Editing an antibody against a clostridial cupin

The target is a mannose-6-phosphate isomerase-like protein of the cupin superfamily, from Clostridia: MNIYDCGDNPFVTNLKRETFFNNNFRTTRWTGANLQLTLMCIPPNSEIGLEMHPHLDQFLYIECGGGLMMMGNQKDYLKYQYNVSSQSAIIIPAGTWHNLKNNGCCDLKLFSIYAPPQHPFGTVHHTKFDSDNSGY

The starting antibody Fv, with each chain numbered sequentially, is: VH: QVQLVQSGAEVKKPGSSVKVSCKSSGGSLKHYYISWVRQAPGQGLDWMGGILPRFKRTAYAQKFQGRVTISADIFSNTAYMELNSLTSEDTAVYFCARLKGYTPYHPMDVWGQGTTVTVSS VL: QSALTQPPAVSGTPGQRVTISCSGSDSNIGKSLVNWYQQFPGTAPKLLIYSDDKRPSVVPDRFSGSKSGTSASLAISGLQSEDEAEYYCAAYDDSLKANVFGGGTQLTVL

Structure prediction before any mutation:
Amino acid sequence: MNIYDCGDNPFVTNLKRETFFNNNFRTTRWTGANLQLTLMCIPPNSEIGLEMHPHLDQFLYIECGGGLMMMGNQKDYLKYQYNVSSQSAIIIPAGTWHNLKNNGCCDLKLFSIYAPPQHPFGTVHHTKFDSDNSGY
Amino acid sequence: QVQLVQSGAEVKKPGSSVKVSCKSSGGSLKHYYISWVRQAPGQGLDWMGGILPRFKRTAYAQKFQGRVTISADIFSNTAYMELNSLTSEDTAVYFCARLKGYTPYHPMDVWGQGTTVTVSS
Amino acid sequence: QSALTQPPAVSGTPGQRVTISCSGSDSNIGKSLVNWYQQFPGTAPKLLIYSDDKRPSVVPDRFSGSKSGTSASLAISGLQSEDEAEYYCAAYDDSLKANVFGGGTQLTVL
Repeated sequence: MNIYDCGDNPFVTNLKRETFFNNNFRTTRWTGANLQLTLMCIPPNSEIGLEMHPHLDQFLYIECGGGLMMMGNQKDYLKYQYNVSSQSAIIIPAGTWHNLKNNGCCDLKLFSIYAPPQHPFGTVHHTKFDSDNSGY
Repeated sequence: QVQLVQSGAEVKKPGSSVKVSCKSSGGSLKHYYISWVRQAPGQGLDWMGGILPRFKRTAYAQKFQGRVTISADIFSNTAYMELNSLTSEDTAVYFCARLKGYTPYHPMDVWGQGTTVTVSS
Repeated sequence: QSALTQPPAVSGTPGQRVTISCSGSDSNIGKSLVNWYQQFPGTAPKLLIYSDDKRPSVVPDRFSGSKSGTSASLAISGLQSEDEAEYYCAAYDDSLKANVFGGGTQLTVL
């Protein structure tokens, strides 16, 4: 059980500090009716993973590090590719195939907002392997 | 291991109503979407609607709108489906299912055993 | 009348590969991820495939899913007698604002 997910209570935090201290691949931090905040840490030579969410929009904000953001309408053709770094904001509309790769030498620290929520309340994925095998 | 245990079989007269319960053990319903699906004898699966219990947010298939009420009691960890104005065409097995997340778009991961409702005069 | 169309029956012999088709529309399979459910007589359905092609860890890897356009397919390789069941595809339909199921396919292992 993730003790850091504050659920749907009123909430204020410092995301730069939160992402810096988060070492999990994914930690849900706040999960409500319409939004979910997650913290992510992507090690060098790793990635979020190719995915598409047909019924939600996703916002990502890079706090530290950088990588290659890829998006497209087709699973095997991610037409839009952007180098991202600290203070980059990324908006992934519903139905968009996407992946974020850490092609740098340092951990990529970011937070993500799903609208509506994607992961169950209190989800922790310590590694990408855990995320891929949880089914959540 | 999460299990959904439903209330027992019911025999009803036309015009009456039925309320089926779906109790979760081994895990909470609070933070998961709960759907109700029925299956008439020899027929396929028919989605009726569902609820996100924490926020009491409901959705209903148009075919059942106005006749079905889906609710949940977080403290008893139980979801309910009530179907009114029963006819013989409502004779079916009624299933509850817990979805993999917060929305009706998630797959139905855990299923109850089903509740047989027979409507006869 | 189902929004998703499946053949009512398919059959195969042990060891064969069989496929079950599921045809939909832009408002369901074309926009949404497809799930597959297996149901044995007298029991509840069980999640078999989710998100088009993902498999729960308890499901053998001889079951696989795929999607192209508004059609989806379930493949079963190395067919076994215990695979004899009813199979349903499902997807959210954005036009109906509801989950929809195919009519079901009875698999018979000869």

All the effects described here come from evaluating the interfaces of predicted structures, so both structures and outcomes are computed, not measured.

What does p.His31Tyr do in heavy-chain CDR1? In silico, this mutant roughly matches the starting design, which remains the reference that a mutant has to beat. Histidine and tyrosine both rest against target Phe121, so either flat ring seems able to provide this aromatic contact.

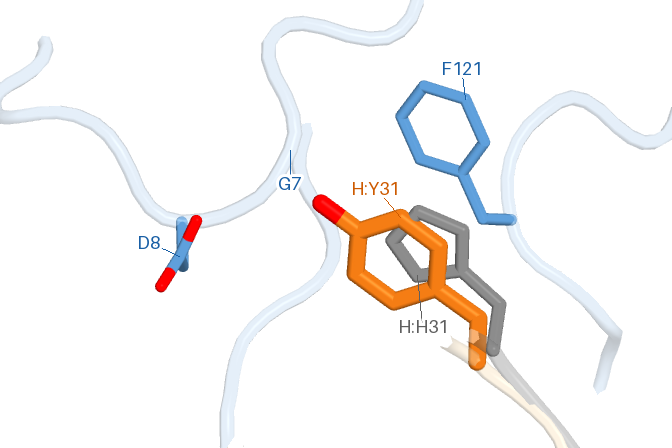
Heavy-chain p.His31Tyr is shown with target Gly7, Asp8 and Phe121, with the old side chain gray, the new one orange and the target's residues blue. In every panel, a dashed line is a polar contact in that particular model; the discussion ignores those that don't recur across predictions.

What if heavy-chain p.His31Tyr comes with p.Lys100Leu and p.His106Phe in heavy-chain CDR3, plus p.Leu33Ile in light-chain CDR1? The mutant underperforms the reference by a wide margin in silico. Beforehand, heavy-chain Lys100 and His106 hydrogen-bond to the target backbone at Gly135 and Gln118, respectively, and light-chain Leu33 touches target Pro54. Afterward, the antibody cannot be placed reliably. Leucine and phenylalanine side chains cannot form those bonds, but no single edit can be blamed.

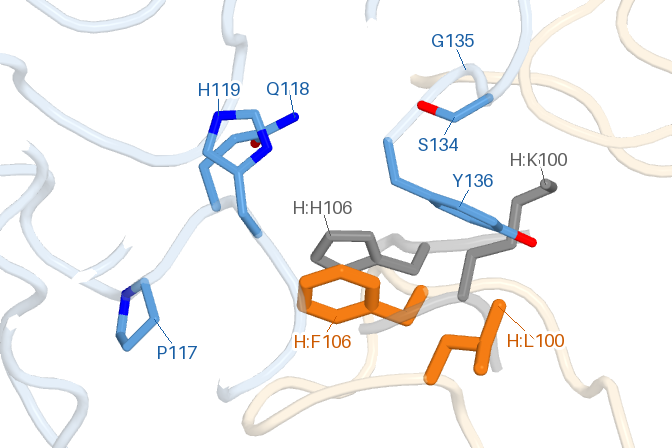
Heavy-chain p.Lys100Leu and p.His106Phe appear with target Pro117 to His119 and Ser134 to Tyr136.

How does p.Phe55Pro fare in heavy-chain CDR2? It greatly underperforms in silico. Heavy-chain Phe55 lies across target Asp8, Gly32 and Ala33, whereas the mutant has no dependable predicted placement. Proline both removes the broad aromatic face and restricts the backbone, and either could matter.

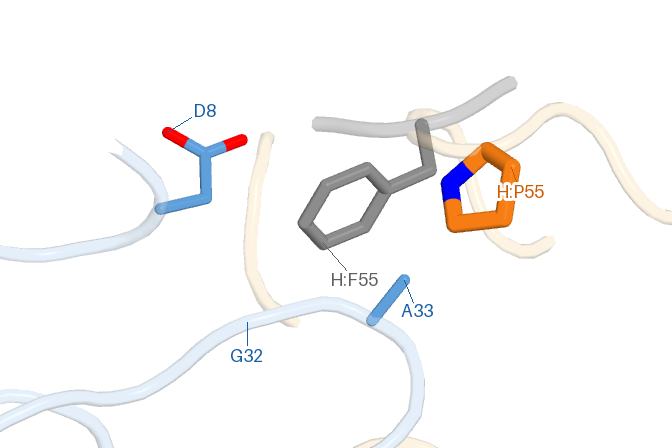
Heavy-chain p.Phe55Pro is drawn beside target Asp8, Gly32 and Ala33.

What comes of p.Ser32Leu in light-chain CDR1? In silico, it underperforms severely. Light-chain Ser32 forms a hydrogen bond with target His55, and with leucine there is no trustworthy model of the complex. A bulkier, nonpolar side chain probably suits this polar partner poorly.

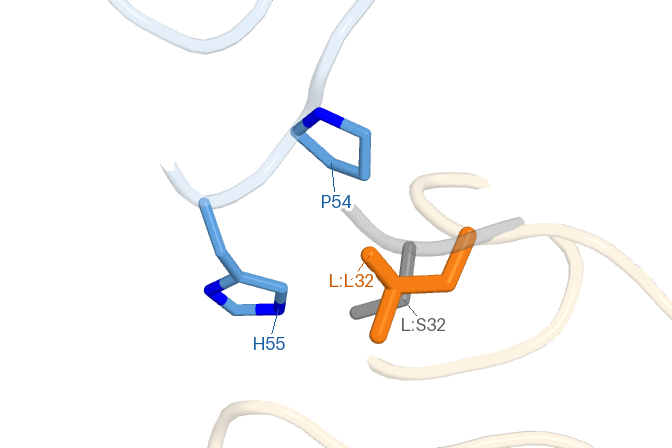
Light-chain p.Ser32Leu is shown with target Pro54 and His55.

What happens when heavy-chain p.Phe55Arg, p.Arg57Thr and p.His106Phe join light-chain p.Leu33Tyr? The combination heavily underperforms the reference in silico. In the reference, Arg57 of heavy-chain CDR2 hydrogen-bonds to target Asn34 and the backbone of Ala33, which a short threonine might not reach. The edits also replace the residues facing target Gly32, Gln118 and Pro54. The mutant's position on the target is uncertain, and the separate effects cannot be untangled.

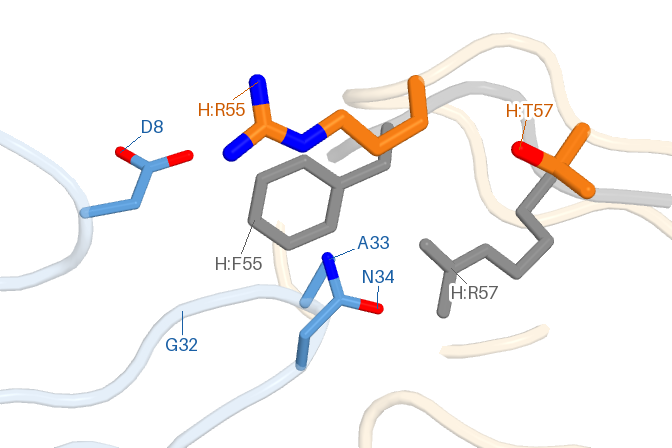
Heavy-chain p.Phe55Arg and p.Arg57Thr appear with target Asp8, Gly32, Ala33 and Asn34.

How does an acidic residue do in heavy-chain CDR2, with p.Phe55Asp? This mutant underperforms by a long way in silico. It yields no reliable arrangement to inspect, but the edit trades a hydrophobic ring for a small, negatively charged group where the ring touches target Asp8. Lost packing and charge repulsion are both plausible costs.

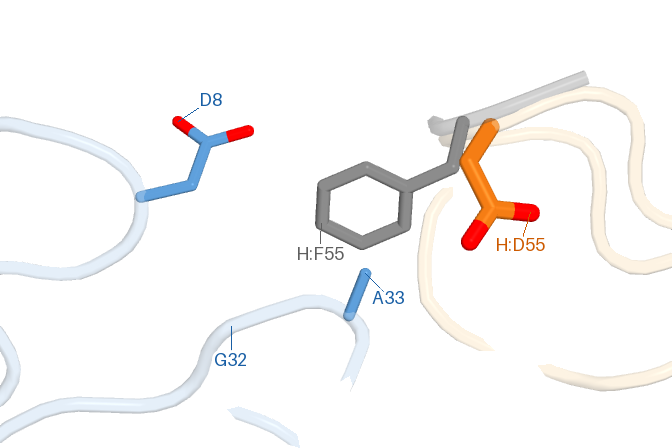
Heavy-chain p.Phe55Asp is shown with target Asp8, Gly32 and Ala33.

What about a small hydrophobic residue there, with heavy-chain p.Phe55Val? It underperforms in silico, though less than proline or aspartate. Valine reaches only target Ala33. Heavy-chain Arg54 now packs against target Asp8, and heavy-chain Tyr102 moves from target Thr31 to Gly32 and Ala33. Meanwhile, heavy-chain Arg57 loses its bond to the target Ala33 backbone, and heavy-chain Tyr32 leaves target Pro120. Being hydrophobic is apparently not enough, and this patch seems to need the breadth of the ring.

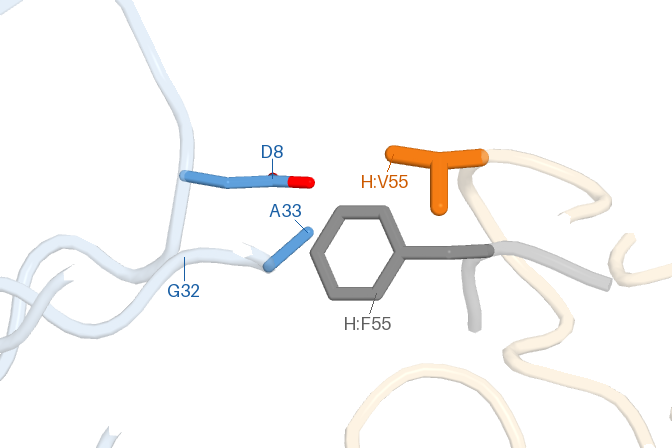
Heavy-chain p.Phe55Val is drawn with target Asp8, Gly32 and Ala33.

What does p.Asp53Glu change in light-chain CDR2? The mutant is about level with the reference in silico, and the edit is not kept. Both acids form a salt bridge with target Lys75, whose long, flexible side chain can presumably accommodate the extra methylene of glutamate.

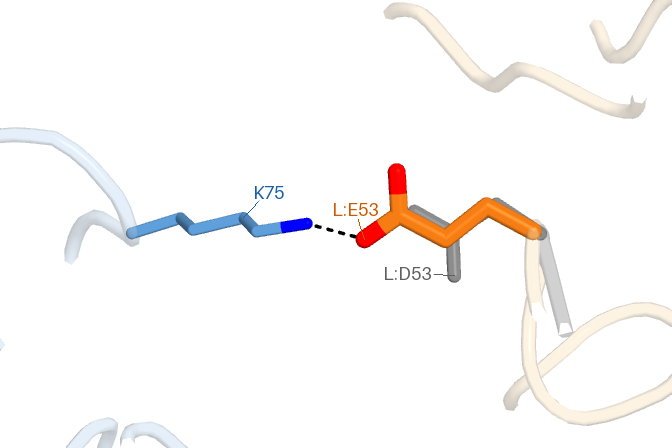
Light-chain p.Asp53Glu appears with target Lys75.

How does p.Lys100Pro fare in heavy-chain CDR3? It outperforms the starting design in silico and becomes the reference. Proline gives up lysine's hydrogen bond to the target Gly135 backbone but stays against target Tyr136. Heavy-chain Tyr102 gains contact with target Gly32, while heavy-chain Tyr32 loses target Pro120. Proline rings often sit well against aromatic side chains, and this one may also steady the loop, though the contacts alone do not establish that.

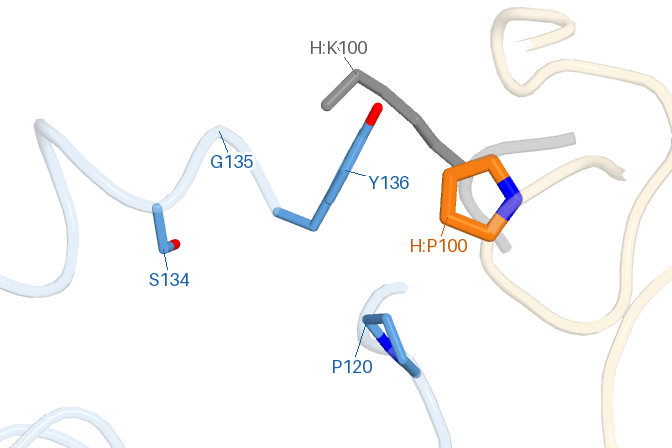
Heavy-chain p.Lys100Pro is shown with target Pro120, Ser134, Gly135 and Tyr136.

What follows from adding p.Pro107Ala in the same heavy-chain loop? In silico, the mutant greatly underperforms the new reference. Heavy-chain Pro107 sits against target Tyr136, which alanine only grazes. Heavy-chain Tyr102 loses target Pro117, and light-chain Leu33 loses target Pro54. Light-chain Tyr50 gains a hydrogen bond to the target Ser134 backbone, and light-chain Lys54 meets target Gly135. Such scattered changes suggest a shift of the whole interface that is unfavorable in this sequence.

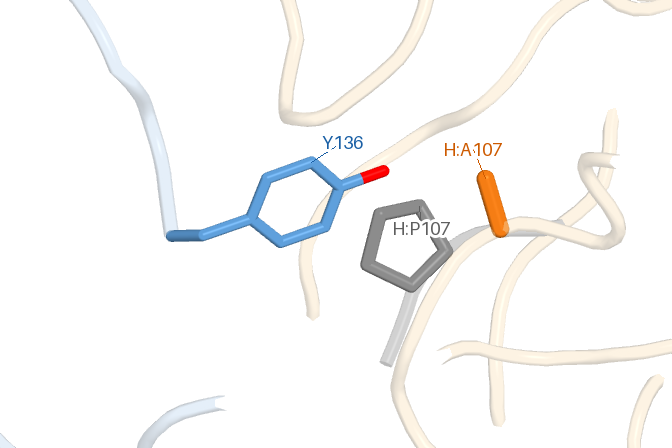
Heavy-chain p.Pro107Ala is drawn beside target Tyr136.

And the neighboring edit, heavy-chain p.His106Met? This one underperforms in silico. Heavy-chain His106 only brushes target Gln118 in the current reference, while methionine settles against target Tyr136. That apparent gain in packing does not explain the result, although the loss of histidine's polar ring might.

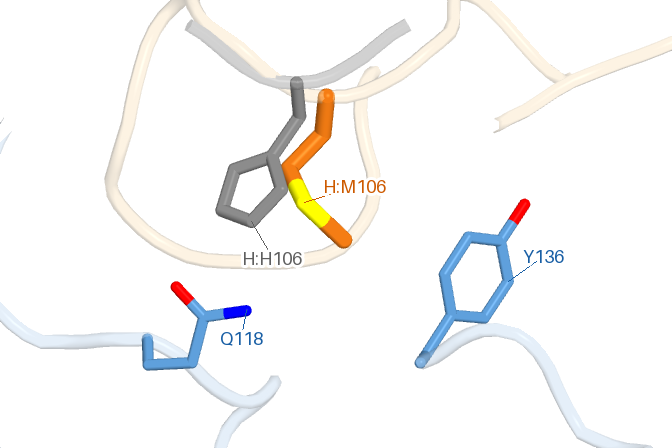
Heavy-chain p.His106Met appears with target Gln118 and Tyr136.

What is the effect of p.Tyr102Phe in heavy-chain CDR3? The mutant underperforms sharply in silico. The ring still touches target Thr31 and Gly32 but loses Pro117, and heavy-chain Arg57 loses its bond to the target Ala33 backbone. New contacts, from heavy-chain Pro100 to target Pro120 and from light-chain Tyr50 to the target Gly135 backbone, do not compensate. Only a hydroxyl has been removed, so that group may help seat the loop, even though it has no evident hydrogen bond to the target.

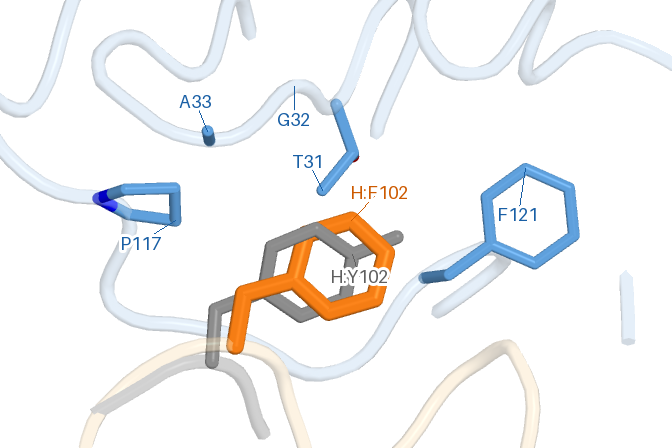
Heavy-chain p.Tyr102Phe is shown with target Thr31, Gly32, Ala33, Pro117 and Phe121.

How does heavy-chain p.Tyr102Leu compare? It also underperforms the reference in silico, by a smaller margin. Leucine keeps only target Gly32, and the bond from heavy-chain Arg57 to target Ala33 disappears again. The contacts do not explain why leucine costs less than phenylalanine, but neither nonpolar residue stands in for tyrosine.

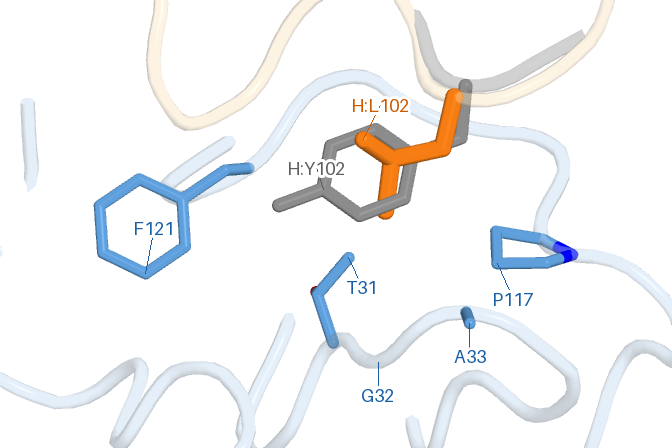
Heavy-chain p.Tyr102Leu is drawn with target Thr31, Gly32, Ala33, Pro117 and Phe121.

What does p.Tyr105Thr do further along heavy-chain CDR3? In silico, the mutant underperforms. Both residues contact target His55, and light-chain Tyr50 adds a hydrogen bond to the target Gly135 backbone. A small threonine probably covers the histidine less well than an aromatic ring does, so a retained contact need not be an equivalent one.

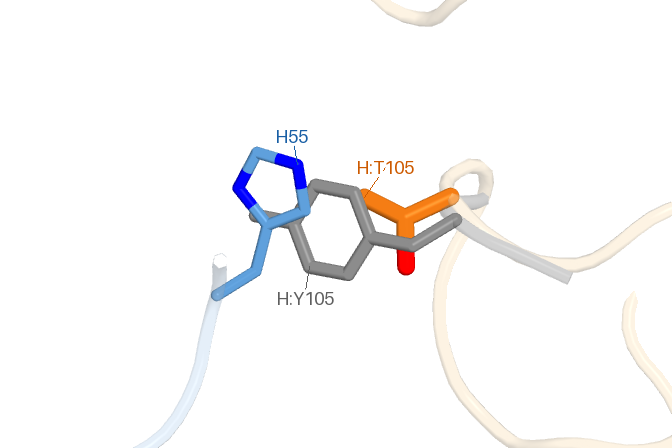
Heavy-chain p.Tyr105Thr appears beside target His55.

What happens when heavy-chain p.His31Tyr and p.Pro107Ala come with p.Ser32Asp and p.Leu33Arg in light-chain CDR1? Together they outperform the reference in silico, and all four are carried forward. Light-chain Asp32 keeps serine's hydrogen bond to target His55 and adds packing against it, and a carboxylate is a natural partner for histidine. Light-chain Arg33 gives up leucine's contact with target Pro54 and just skims target Gly135. Heavy-chain Tyr31 stays on target Phe121, while heavy-chain Ala107 has no lasting target contact.

Elsewhere, light-chain Lys31 takes over target Pro54, and heavy-chain Pro100 and His106 pick up target Pro120 and Tyr136, respectively. Heavy-chain Tyr102 and Thr103 let go of target Pro117 and Pro116. No one edit can take the credit, but p.Pro107Ala, so costly alone, is evidently tolerated in this company.

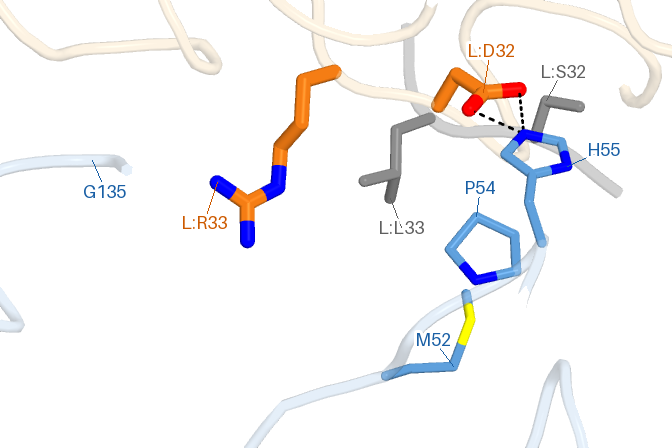
Light-chain p.Ser32Asp and p.Leu33Arg are shown with target Met52, Pro54, His55 and Gly135.

What about reversing a charge in light-chain CDR3, with p.Lys97Asp? The mutant outperforms the reference in silico and replaces it. Neither residue makes steady contact with the target, and nearby light-chain Asp94 loses its packing against target His55. The contacts therefore do not explain the gain, which might reflect longer-range electrostatics or loop shape.

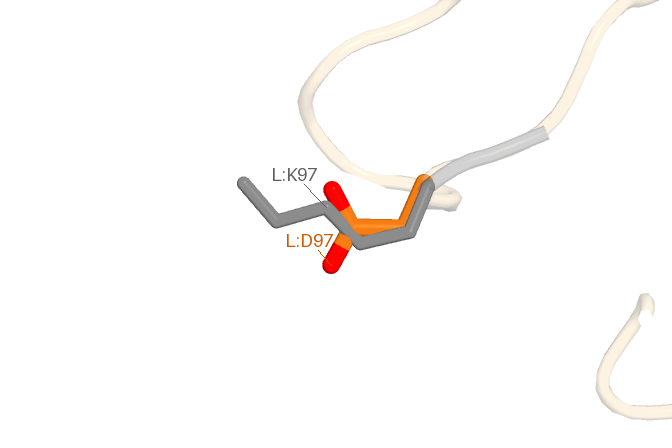
Light-chain p.Lys97Asp is shown with no target residue close enough to be drawn.

How do heavy-chain p.Phe55Pro, p.Pro100Leu, p.Tyr105Phe and p.His106Phe fare together? They underperform by a large margin in silico and are not kept. Heavy-chain Pro55 holds target Ala33 but loses Asp8 and Gly32, and heavy-chain Leu100 holds target Tyr136 but loses Pro120. Heavy-chain Phe105 still meets target His55. Heavy-chain Phe106 touches target Pro120 and Tyr136 but cannot make histidine's hydrogen bond to the Gln118 backbone. Gains elsewhere, including a backbone hydrogen bond from heavy-chain Ala107 to target Tyr136, are not enough. Its earlier result makes p.Phe55Pro a suspect, though its share here is unknown.

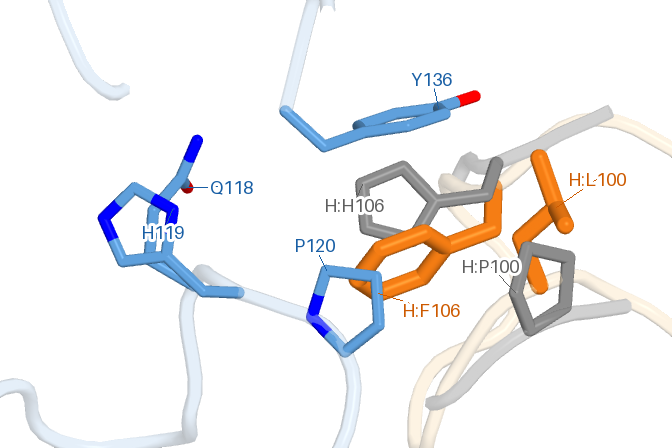
Heavy-chain p.His106Phe and p.Pro100Leu appear with target Gln118, His119, Pro120 and Tyr136.

The best design overall carries heavy-chain p.His31Tyr, p.Lys100Pro and p.Pro107Ala with light-chain p.Ser32Asp, p.Leu33Arg and p.Lys97Asp. It far outperforms the starting antibody in silico, and its interface is predicted with confidence.

Its sequence is: VH: QVQLVQSGAEVKKPGSSVKVSCKSSGGSLKYYYISWVRQAPGQGLDWMGGILPRFKRTAYAQKFQGRVTISADIFSNTAYMELNSLTSEDTAVYFCARLPGYTPYHAMDVWGQGTTVTVSS VL: QSALTQPPAVSGTPGQRVTISCSGSDSNIGKDRVNWYQQFPGTAPKLLIYSDDKRPSVVPDRFSGSKSGTSASLAISGLQSEDEAEYYCAAYDDSLDANVFGGGTQLTVL

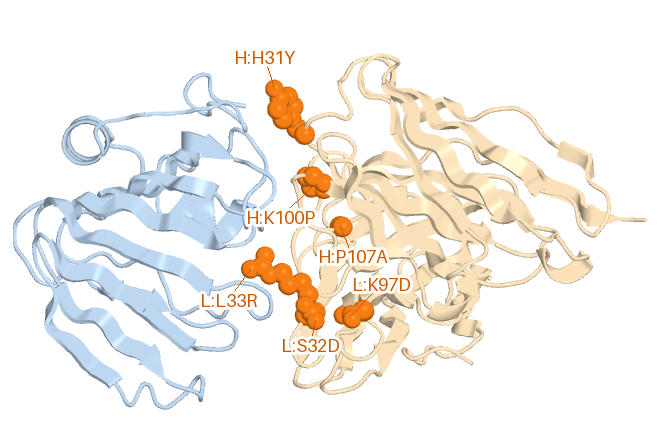
The whole final complex shows the target in pale blue and the antibody in pale orange, with side chains that differ from the start as orange spheres.

So what does this target want from a binder? Around target Asp8 and Thr31 to Asn34, the predictions favor broad rings supported by polar contacts. That means phenylalanine at heavy-chain position 55 and tyrosine, hydroxyl included, at heavy-chain position 102. Beside them, heavy-chain Arg54 forms a salt bridge with target Asp8, and heavy-chain Arg57 hydrogen-bonds to target Asn34.

At target His55, they favor aromatic packing from heavy-chain Tyr105 and light-chain Tyr92, with hydrogen bonds from small polar side chains, here light-chain Asp32 and Asp94. Around target Gln118, Pro120 and Tyr136, they favor proline at heavy-chain position 100 and histidine at 106. Light-chain Arg33, Tyr50 and Lys54 also bond to the backbone of the target's tail, although none is tested alone. Target Phe121 accepts either histidine or tyrosine at heavy-chain position 31.

The predictions argue against shrinking heavy-chain Phe55 or Tyr105, placing an acid at heavy-chain position 55, or putting nonpolar residues in place of heavy-chain Tyr102, heavy-chain His106 or the polar side chain at light-chain position 32. They support alanine at heavy-chain position 107 only together with its accompanying edits.